Client: This site asks a binder to cover nonpolar side chains on a helix while also satisfying the polar backbone of a neighbouring strand and its loops. The target is the Immunity protein 63 domain-containing protein from Mycobacteriaceae, possibly a single domain of it, and the design is a 94-residue minibinder.

Target: MKTLLEFIVRYVQVLYLNPAYRFTDSRTRGLADIDASVSISSDQLRWEIANDRGQIGITVAPLRYANDENWFWLSLIRQYLDGGSDTEQGSSLDLAEWLTQNLVRVEALFADEATAPDVCAKLVALRRSNSYKNWGWPKPGPDDIDP

Starting binder: GIKKTEVLIFLNENGQLVIEIRVFYEKDNEADEKAAKKEAMQQMLATYIAIDNKGLVPEVDPKLTQDTDHKERILTVTMVITSDEGFDLDEVLN

Co-folded model of the target and the binder:
Amino acid sequence: MKTLLEFIVRYVQVLYLNPAYRFTDSRTRGLADIDASVSISSDQLRWEIANDRGQIGITVAPLRYANDENWFWLSLIRQYLDGGSDTEQGSSLDLAEWLTQNLVRVEALFADEATAPDVCAKLVALRRSNSYKNWGWPKPGPDDIDP
Amino acid sequence: GIKKTEVLIFLNENGQLVIEIRVFYEKDNEADEKAAKKEAMQQMLATYIAIDNKGLVPEVDPKLTQDTDHKERILTVTMVITSDEGFDLDEVLN
Repeated sequence: MKTLLEFIVRYVQVLYLNPAYRFTDSRTRGLADIDASVSISSDQLRWEIANDRGQIGITVAPLRYANDENWFWLSLIRQYLDGGSDTEQGSSLDLAEWLTQNLVRVEALFADEATAPDVCAKLVALRRSNSYKNWGWPKPGPDDIDP
Repeated sequence: GIKKTEVLIFLNENGQLVIEIRVFYEKDNEADEKAAKKEAMQQMLATYIAIDNKGLVPEVDPKLTQDTDHKERILTVTMVITSDEGFDLDEVLN
């Protein structure tokens, strides 16, 4: 929890200083010092910042379209918006800095009822495509291949 | 601006250690709310580190939450810490 709080206070100000966002949850899994998470949410988006055994990750879920697949690593969001490979998206610090510059773009992905379900589907397809390229499995379905 | 900050450390009825940071801000606007959030989180981090440096933070489940009273202009950030062995409040505070 200490390392995670230090990271949030220093590098995730774009979320917790924003009046639209508030702390909504925290949890631990096993050792709290190195296996912890904090949730920061608006009315539309739930962000989770997690320390998973020394690796800090950032995920986002659109609350209106929540399901088992519609939660996304920030690296996947950056890949979707800016291009490049999944391995070129940078460290947790690089991604926090990117989020500071790009929060409005990320929020816009999920803001329009007419388009947000399609964006979620494209993000899921991109995630499956990355998995196939890296491991050769699972084989993408027809709509998952190079949308 | 910030009017005042209160740091409350106590045991609740379940024996959990509660760290409650209450920031009173002057105006109901975005600038003062941002300042209050920054102050609250800086105080929460400093308080948590001080307790952790004494070896008093258990391995289990701090719960971090936030509440804003827009009418009274109070931002509250709360951490609730559980320990199977319990807490000695005198050790935490001294």

Consultant: Every structure and outcome here is computed, with no experimental confirmation. The binder's first helix lies against target L5, V9 and L17, while its third strand runs beside target F23 through T28. Each mutant is compared with the parent, meaning the best design so far.

Client: Take L45Q with E59F. The binder's helical L45 rests on target L5, E6 and V9, and its loop residue E59 shares a backbone hydrogen bond with target A32.

Consultant: The mutant scores about level with the parent, so neither edit is kept. Q45 retains target E6 and V9 but leaves L5, and F59 only grazes A32. A new hydrogen bond from binder N53 to target K2 may compensate.

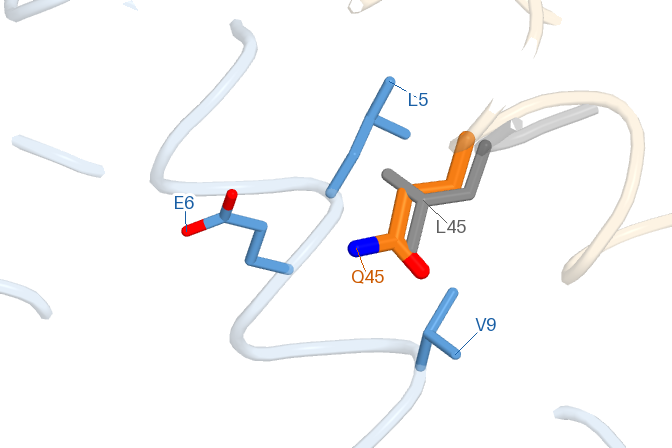
L45Q beside target L5, E6 and V9, with the old side chain gray, the new one orange and target residues blue. In every panel, a dashed line is a polar contact in that particular model; the text goes by what most predictions agree on, which may be fewer bonds.

Client: What about I49T? That helix isoleucine sits against target K2.

Consultant: It is predicted to strengthen binding and becomes the parent. T49 still meets K2, while binder N53 gains a hydrogen bond to K2 and binder K63 a backbone bond to target S26. A smaller, polar side chain plausibly suits this charged neighbourhood.

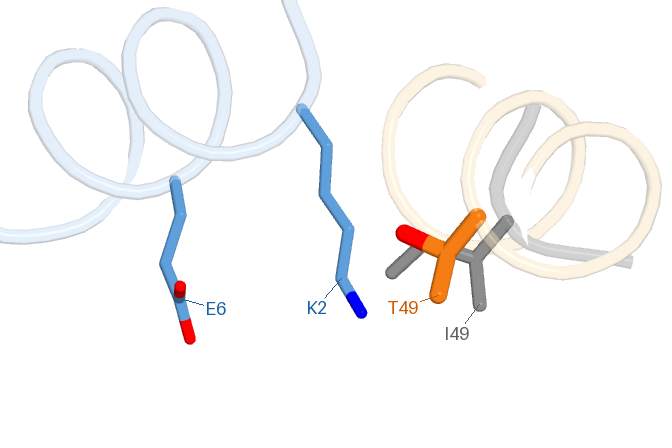
I49T with target K2 and E6.

Client: And E59D with M79V? Binder E59 now has no lasting contact, while M79, on the fourth strand, touches target L5.

Consultant: A predicted loss. D59 reaches target D33, but V79 leaves L5, and the newly gained hydrogen bonds disappear, as does binder K63's salt bridge to target D25. Valine's short reach or the pairing of like charges could be responsible.

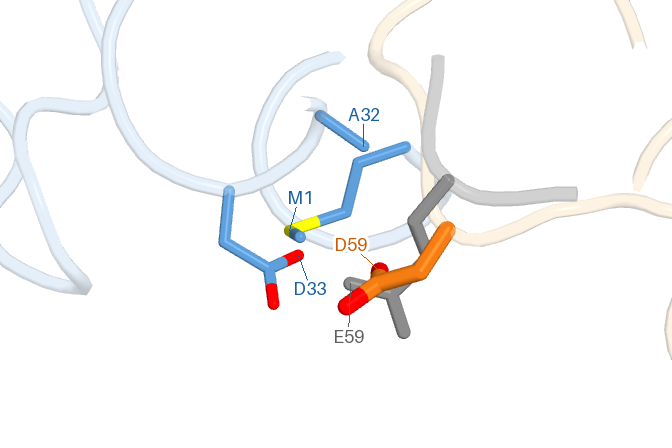
E59D near target M1, A32 and D33, with the old binder laid onto the new pose.

Client: Consider M41Y with P62Y. In the helix, M41 nestles against target V9, Y16 and F23. In the strand, P62 touches target M1 and bonds through its backbone to S26.

Consultant: This scores below the parent. No reliable bound arrangement emerges, so the new contacts are unknown. Tyrosine may be too bulky at either position.

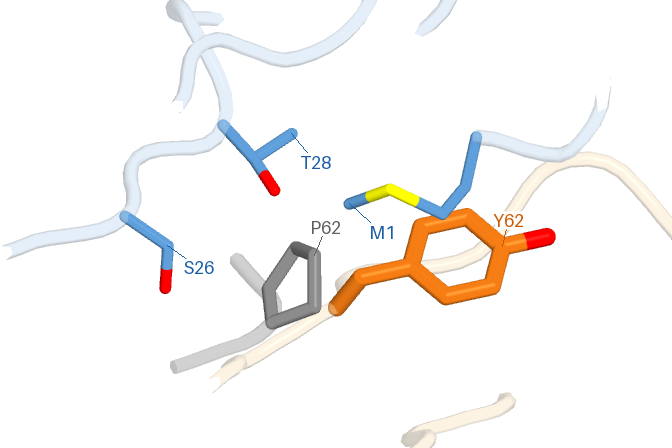
P62Y with target M1, S26 and T28.

Client: How does E59I fare alone, replacing that unengaged loop glutamate?

Consultant: The prediction is essentially unchanged, and the parent stays. I59 brushes target A32, and binder D61 loses its bond to the target T28 backbone. Isoleucine probably finds little surface to bury here.

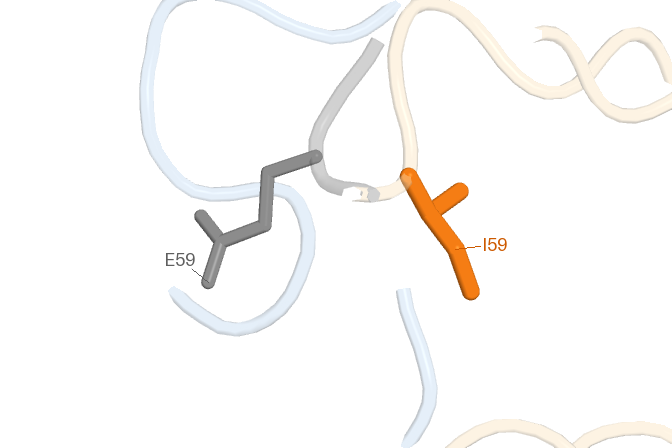
E59I, with the old binder laid onto the new pose.

Client: What of V57L with D61N? Loop residue V57 makes no consistent contact, while strand residue D61 leans on target R27 and bonds to the T28 backbone.

Consultant: A large predicted gain, and both edits join I49T in the parent. L57 skims target A32, and N61 keeps the T28 bond. Backbone pairing appears between binder P58 and target A32, and between binder L64 and target D25, although the hydrogen bonds gained with I49T go. Removing a charge may let the strand settle, but the leucine could also contribute.

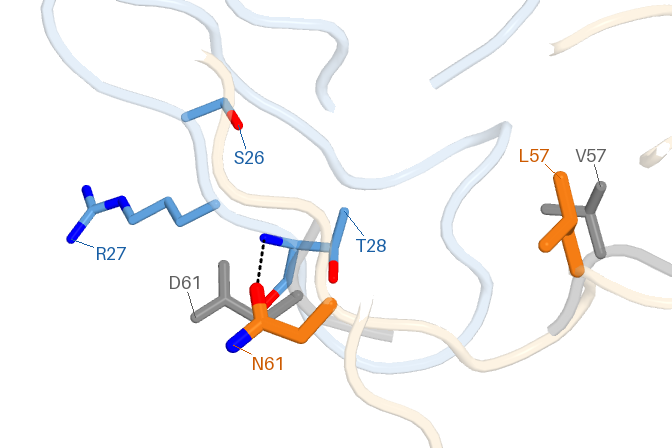
D61N and V57L with target S26, R27 and T28.

Client: Now P58L with L64F. Loop residue P58 pairs with target A32. Strand residue L64 lies on target F23 and V38, with backbone bonds to D25 and S26.

Consultant: The mutant scores far below the parent. L58 preserves its backbone bond, but F64 loses V38 and D25, and binder N61 and Q66 lose bonds along the strand. I suspect the rigid ring fits less well than leucine, though removing proline may matter too.

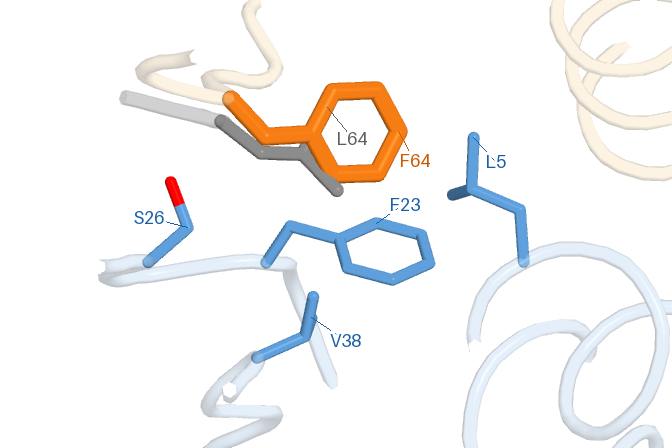
L64F with target L5, F23, S26 and V38.

Client: What happens with Y48D and K63W? Helix residue Y48 covers target M1, K2 and L5, and strand residue K63 forms a salt bridge with target D25.

Consultant: They are predicted to weaken binding greatly. The binder shifts, with D48 retaining only L5 and W63 just reaching target S26. Binder M44 and M79 move onto L5, apparently without making up for the lost aromatic cover and charge pair.

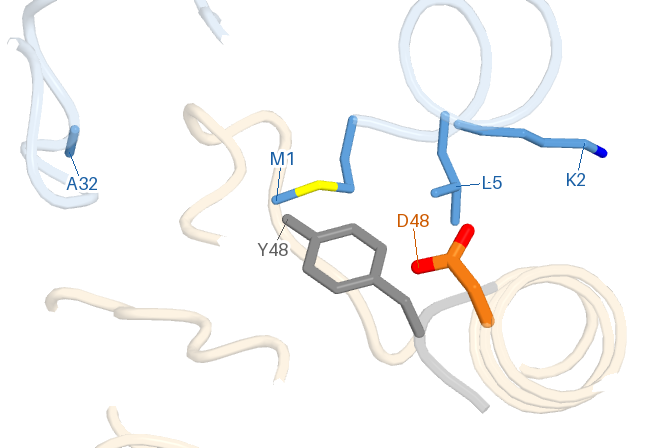
Y48D with target M1, K2, L5 and A32.

Client: Suppose that tyrosine takes Y48F, alongside Q66M. Strand residue Q66 touches target R22 and F23, bonding to the F23 backbone through both its side chain and its backbone.

Consultant: The predicted loss is large. F48 keeps the tyrosine's partners, while M66 retains only its packing against F23. Binder K37 also loses bonds to the backbone of target Y16 and N18. The missing hydroxyl may matter, but this pair cannot separate it from the glutamine edit.

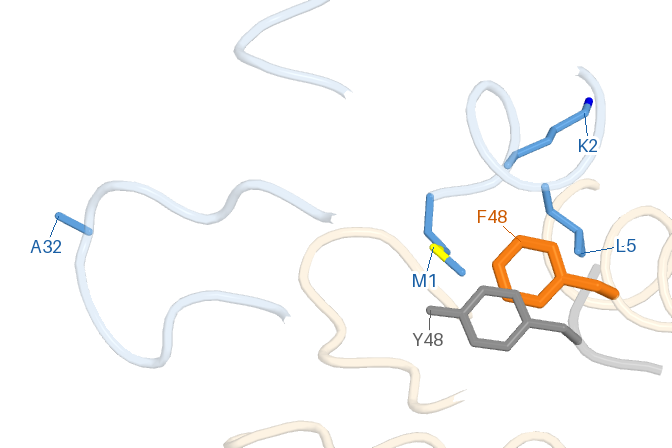
Y48F with target M1, K2, L5 and A32.

Client: And P58D with N61D? Binder P58 bonds to the backbone of target A32, and binder N61 to that of T28.

Consultant: This mutant scores below the parent. D58 holds the A32 bond and D61 switches to the T28 side chain, but binder K63 and L64 lose their links to target D25. Added negative charge may be unwelcome near that aspartate, or the loop may miss proline's stiffness.

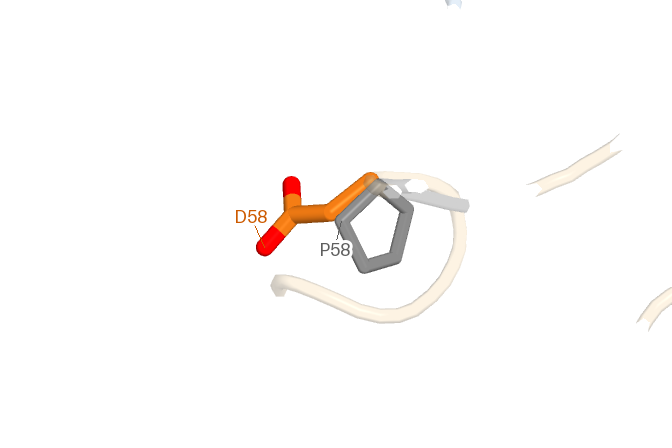
P58D in the binder's loop.

Client: How about E33P with L57F? Helix residue E33 lightly touches target P19, as loop residue L57 does target A32.

Consultant: Binding is predicted to weaken sharply. Neither new residue holds a contact, binder E30 leaves target P19, and binder K37 loses target L17 and N18. Proline lacks the backbone hydrogen that a helix uses, so distortion is plausible, although phenylalanine may share the blame.

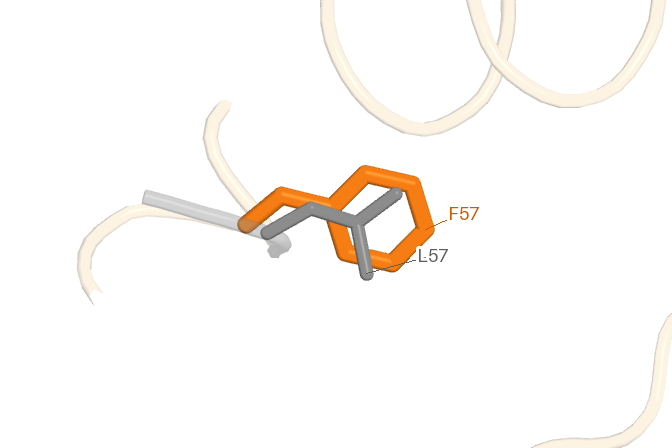
L57F in the binder's loop.

Client: What does Y48L do alone, replacing the ring over target M1, K2 and L5?

Consultant: It scores far below the parent. L48 scarcely reaches L5, and the binder's loop and strand lose contacts with target T28, L31 and A32. This isolates position 48 and suggests that hydrophobicity is insufficient without tyrosine's reach and broad face.

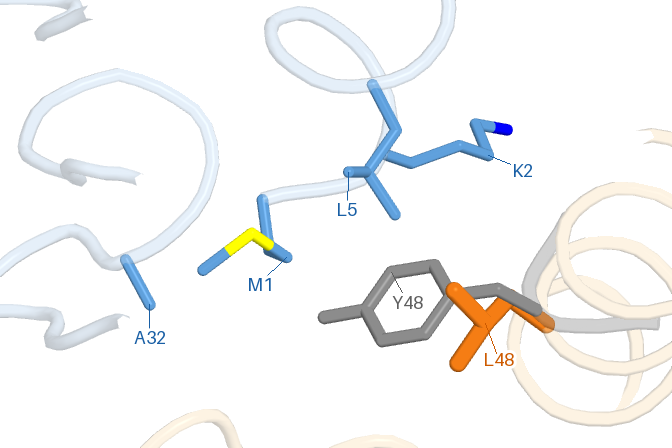
Y48L with target M1, K2, L5 and A32.

Client: Take K37R with N61D. Helix residue K37 lies against target L17 and bonds to the backbone of Y16, N18 and Y21. Binder N61 has its bond to the target T28 backbone.

Consultant: There is no clear predicted change, so the parent stands. R37 keeps lysine's contacts and adds packing and a backbone bond at target P19, while D61 only grazes R27 and T28. A helpful arginine might be offsetting a costly aspartate.

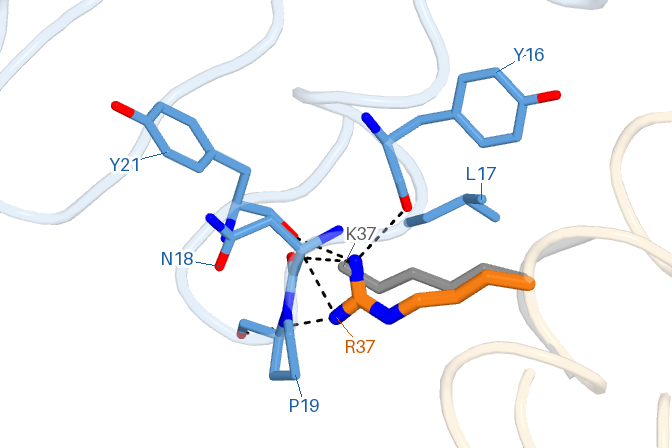
K37R with target Y16, L17, N18, P19 and Y21.

Client: What about V60F with L64F? Loop residue V60 bonds through its backbone to target T28, and binder L64 engages target F23, V38, D25 and S26.

Consultant: Together they bring a large predicted loss. F60 makes glancing contact with T28 and A32, F64 again loses V38 and D25, and neighbouring backbone pairing breaks. The repeated pattern points toward a poor aromatic fit at 64 without isolating it.

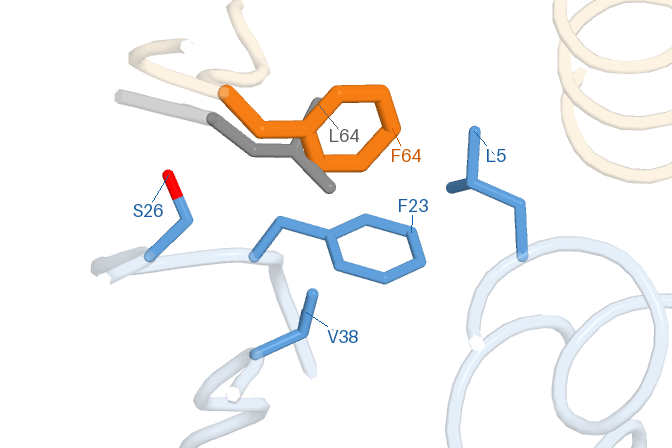
L64F with target L5, F23, S26 and V38.

Client: And L64Y at that same spot, with D52M? Helix residue D52 forms a salt bridge with target K2.

Consultant: The mutant scores far below the parent, and its placement is too uncertain to describe contacts. Methionine cannot form the salt bridge, and tyrosine may crowd the strand, so either could contribute.

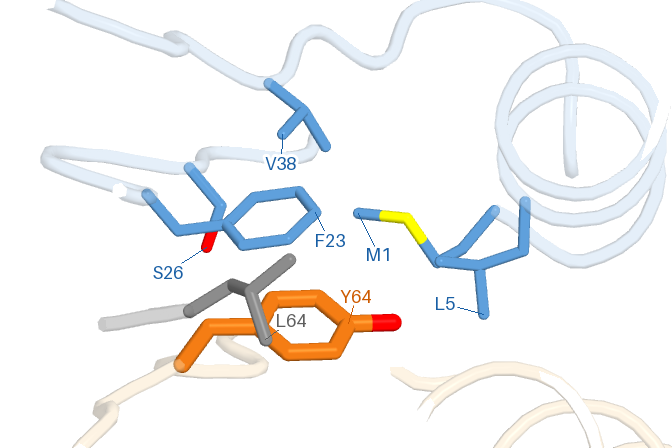
L64Y with target M1, L5, F23, S26 and V38.

Client: Consider T65N. This strand threonine has only faint contact with target F23 and T24.

Consultant: It is predicted to weaken binding greatly. N65 brushes F23, while binder E59, N61 and L64 lose their links to target L31, T28 and D25, respectively. Its own contacts hardly explain that. Threonine's branched side chain favors an extended backbone, so it may keep the strand in shape.

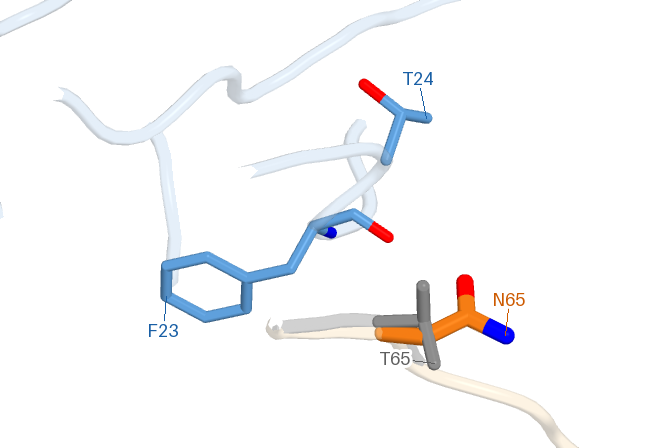
T65N with target F23 and T24.

Client: What of K37R with Q66M? Binder K37 touches target L17 and bonds to the backbone around it, and binder Q66 meets target R22 and F23.

Consultant: A predicted gain, and both edits are kept. R37 preserves the backbone bonds and adds packing against target P19, as does binder E33. M66 retains R22, F23 and the backbone pairing, though binder N61 and L64 lose bonds to the target backbone. Better cover of P19 may help, but neither edit appears alone. Since methionine is acceptable here, suspicion for the earlier Y48F and Q66M loss shifts toward Y48F.

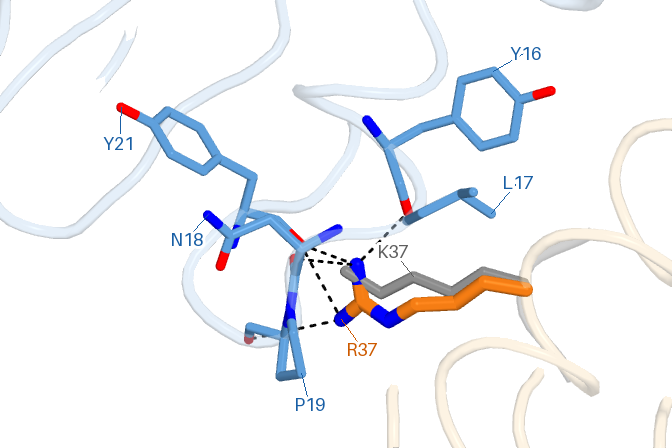
K37R with target Y16, L17, N18, P19 and Y21.

Client: Which design ranks highest overall?

Consultant: The one carrying K37R, I49T, V57L, D61N and Q66M. It scores far above the start and has a confidently predicted interface.

Its sequence: GIKKTEVLIFLNENGQLVIEIRVFYEKDNEADEKAARKEAMQQMLATYTAIDNKGLLPEVNPKLTMDTDHKERILTVTMVITSDEGFDLDEVLN

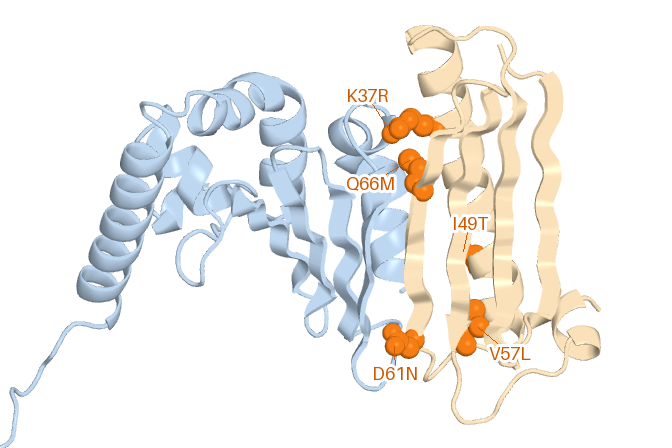
The final complex, with the target pale blue, the binder pale orange and side chains that differ from the start as orange spheres.

Client: So what does this target want from a binder?

Consultant: The predictions favor a helix that covers nonpolar surface beside a strand that pairs with the target's backbone. On the binder's helix, that means tyrosine at 48 over target M1, K2 and L5, methionine at 41 against V9, Y16 and F23, and a long cationic donor at 37 for the backbone around N18. Near target K2, they favor small, polar threonine at 49, with aspartate at 52 supplying a salt bridge.

On the binder's strand, they favor neutral asparagine at 61, lysine at 63 facing target D25, leucine at 64 on F23 and V38, and threonine at 65. Methionine suits 66 when paired with R37, and the preceding loop does well with L57 and P58 while tolerating some variety at 59. The clearest things to avoid are shrinking Y48 to leucine and swapping T65 for asparagine. Paired edits also argue against aromatic rings at 64, proline within the helix and extra acids near the strand's beginning.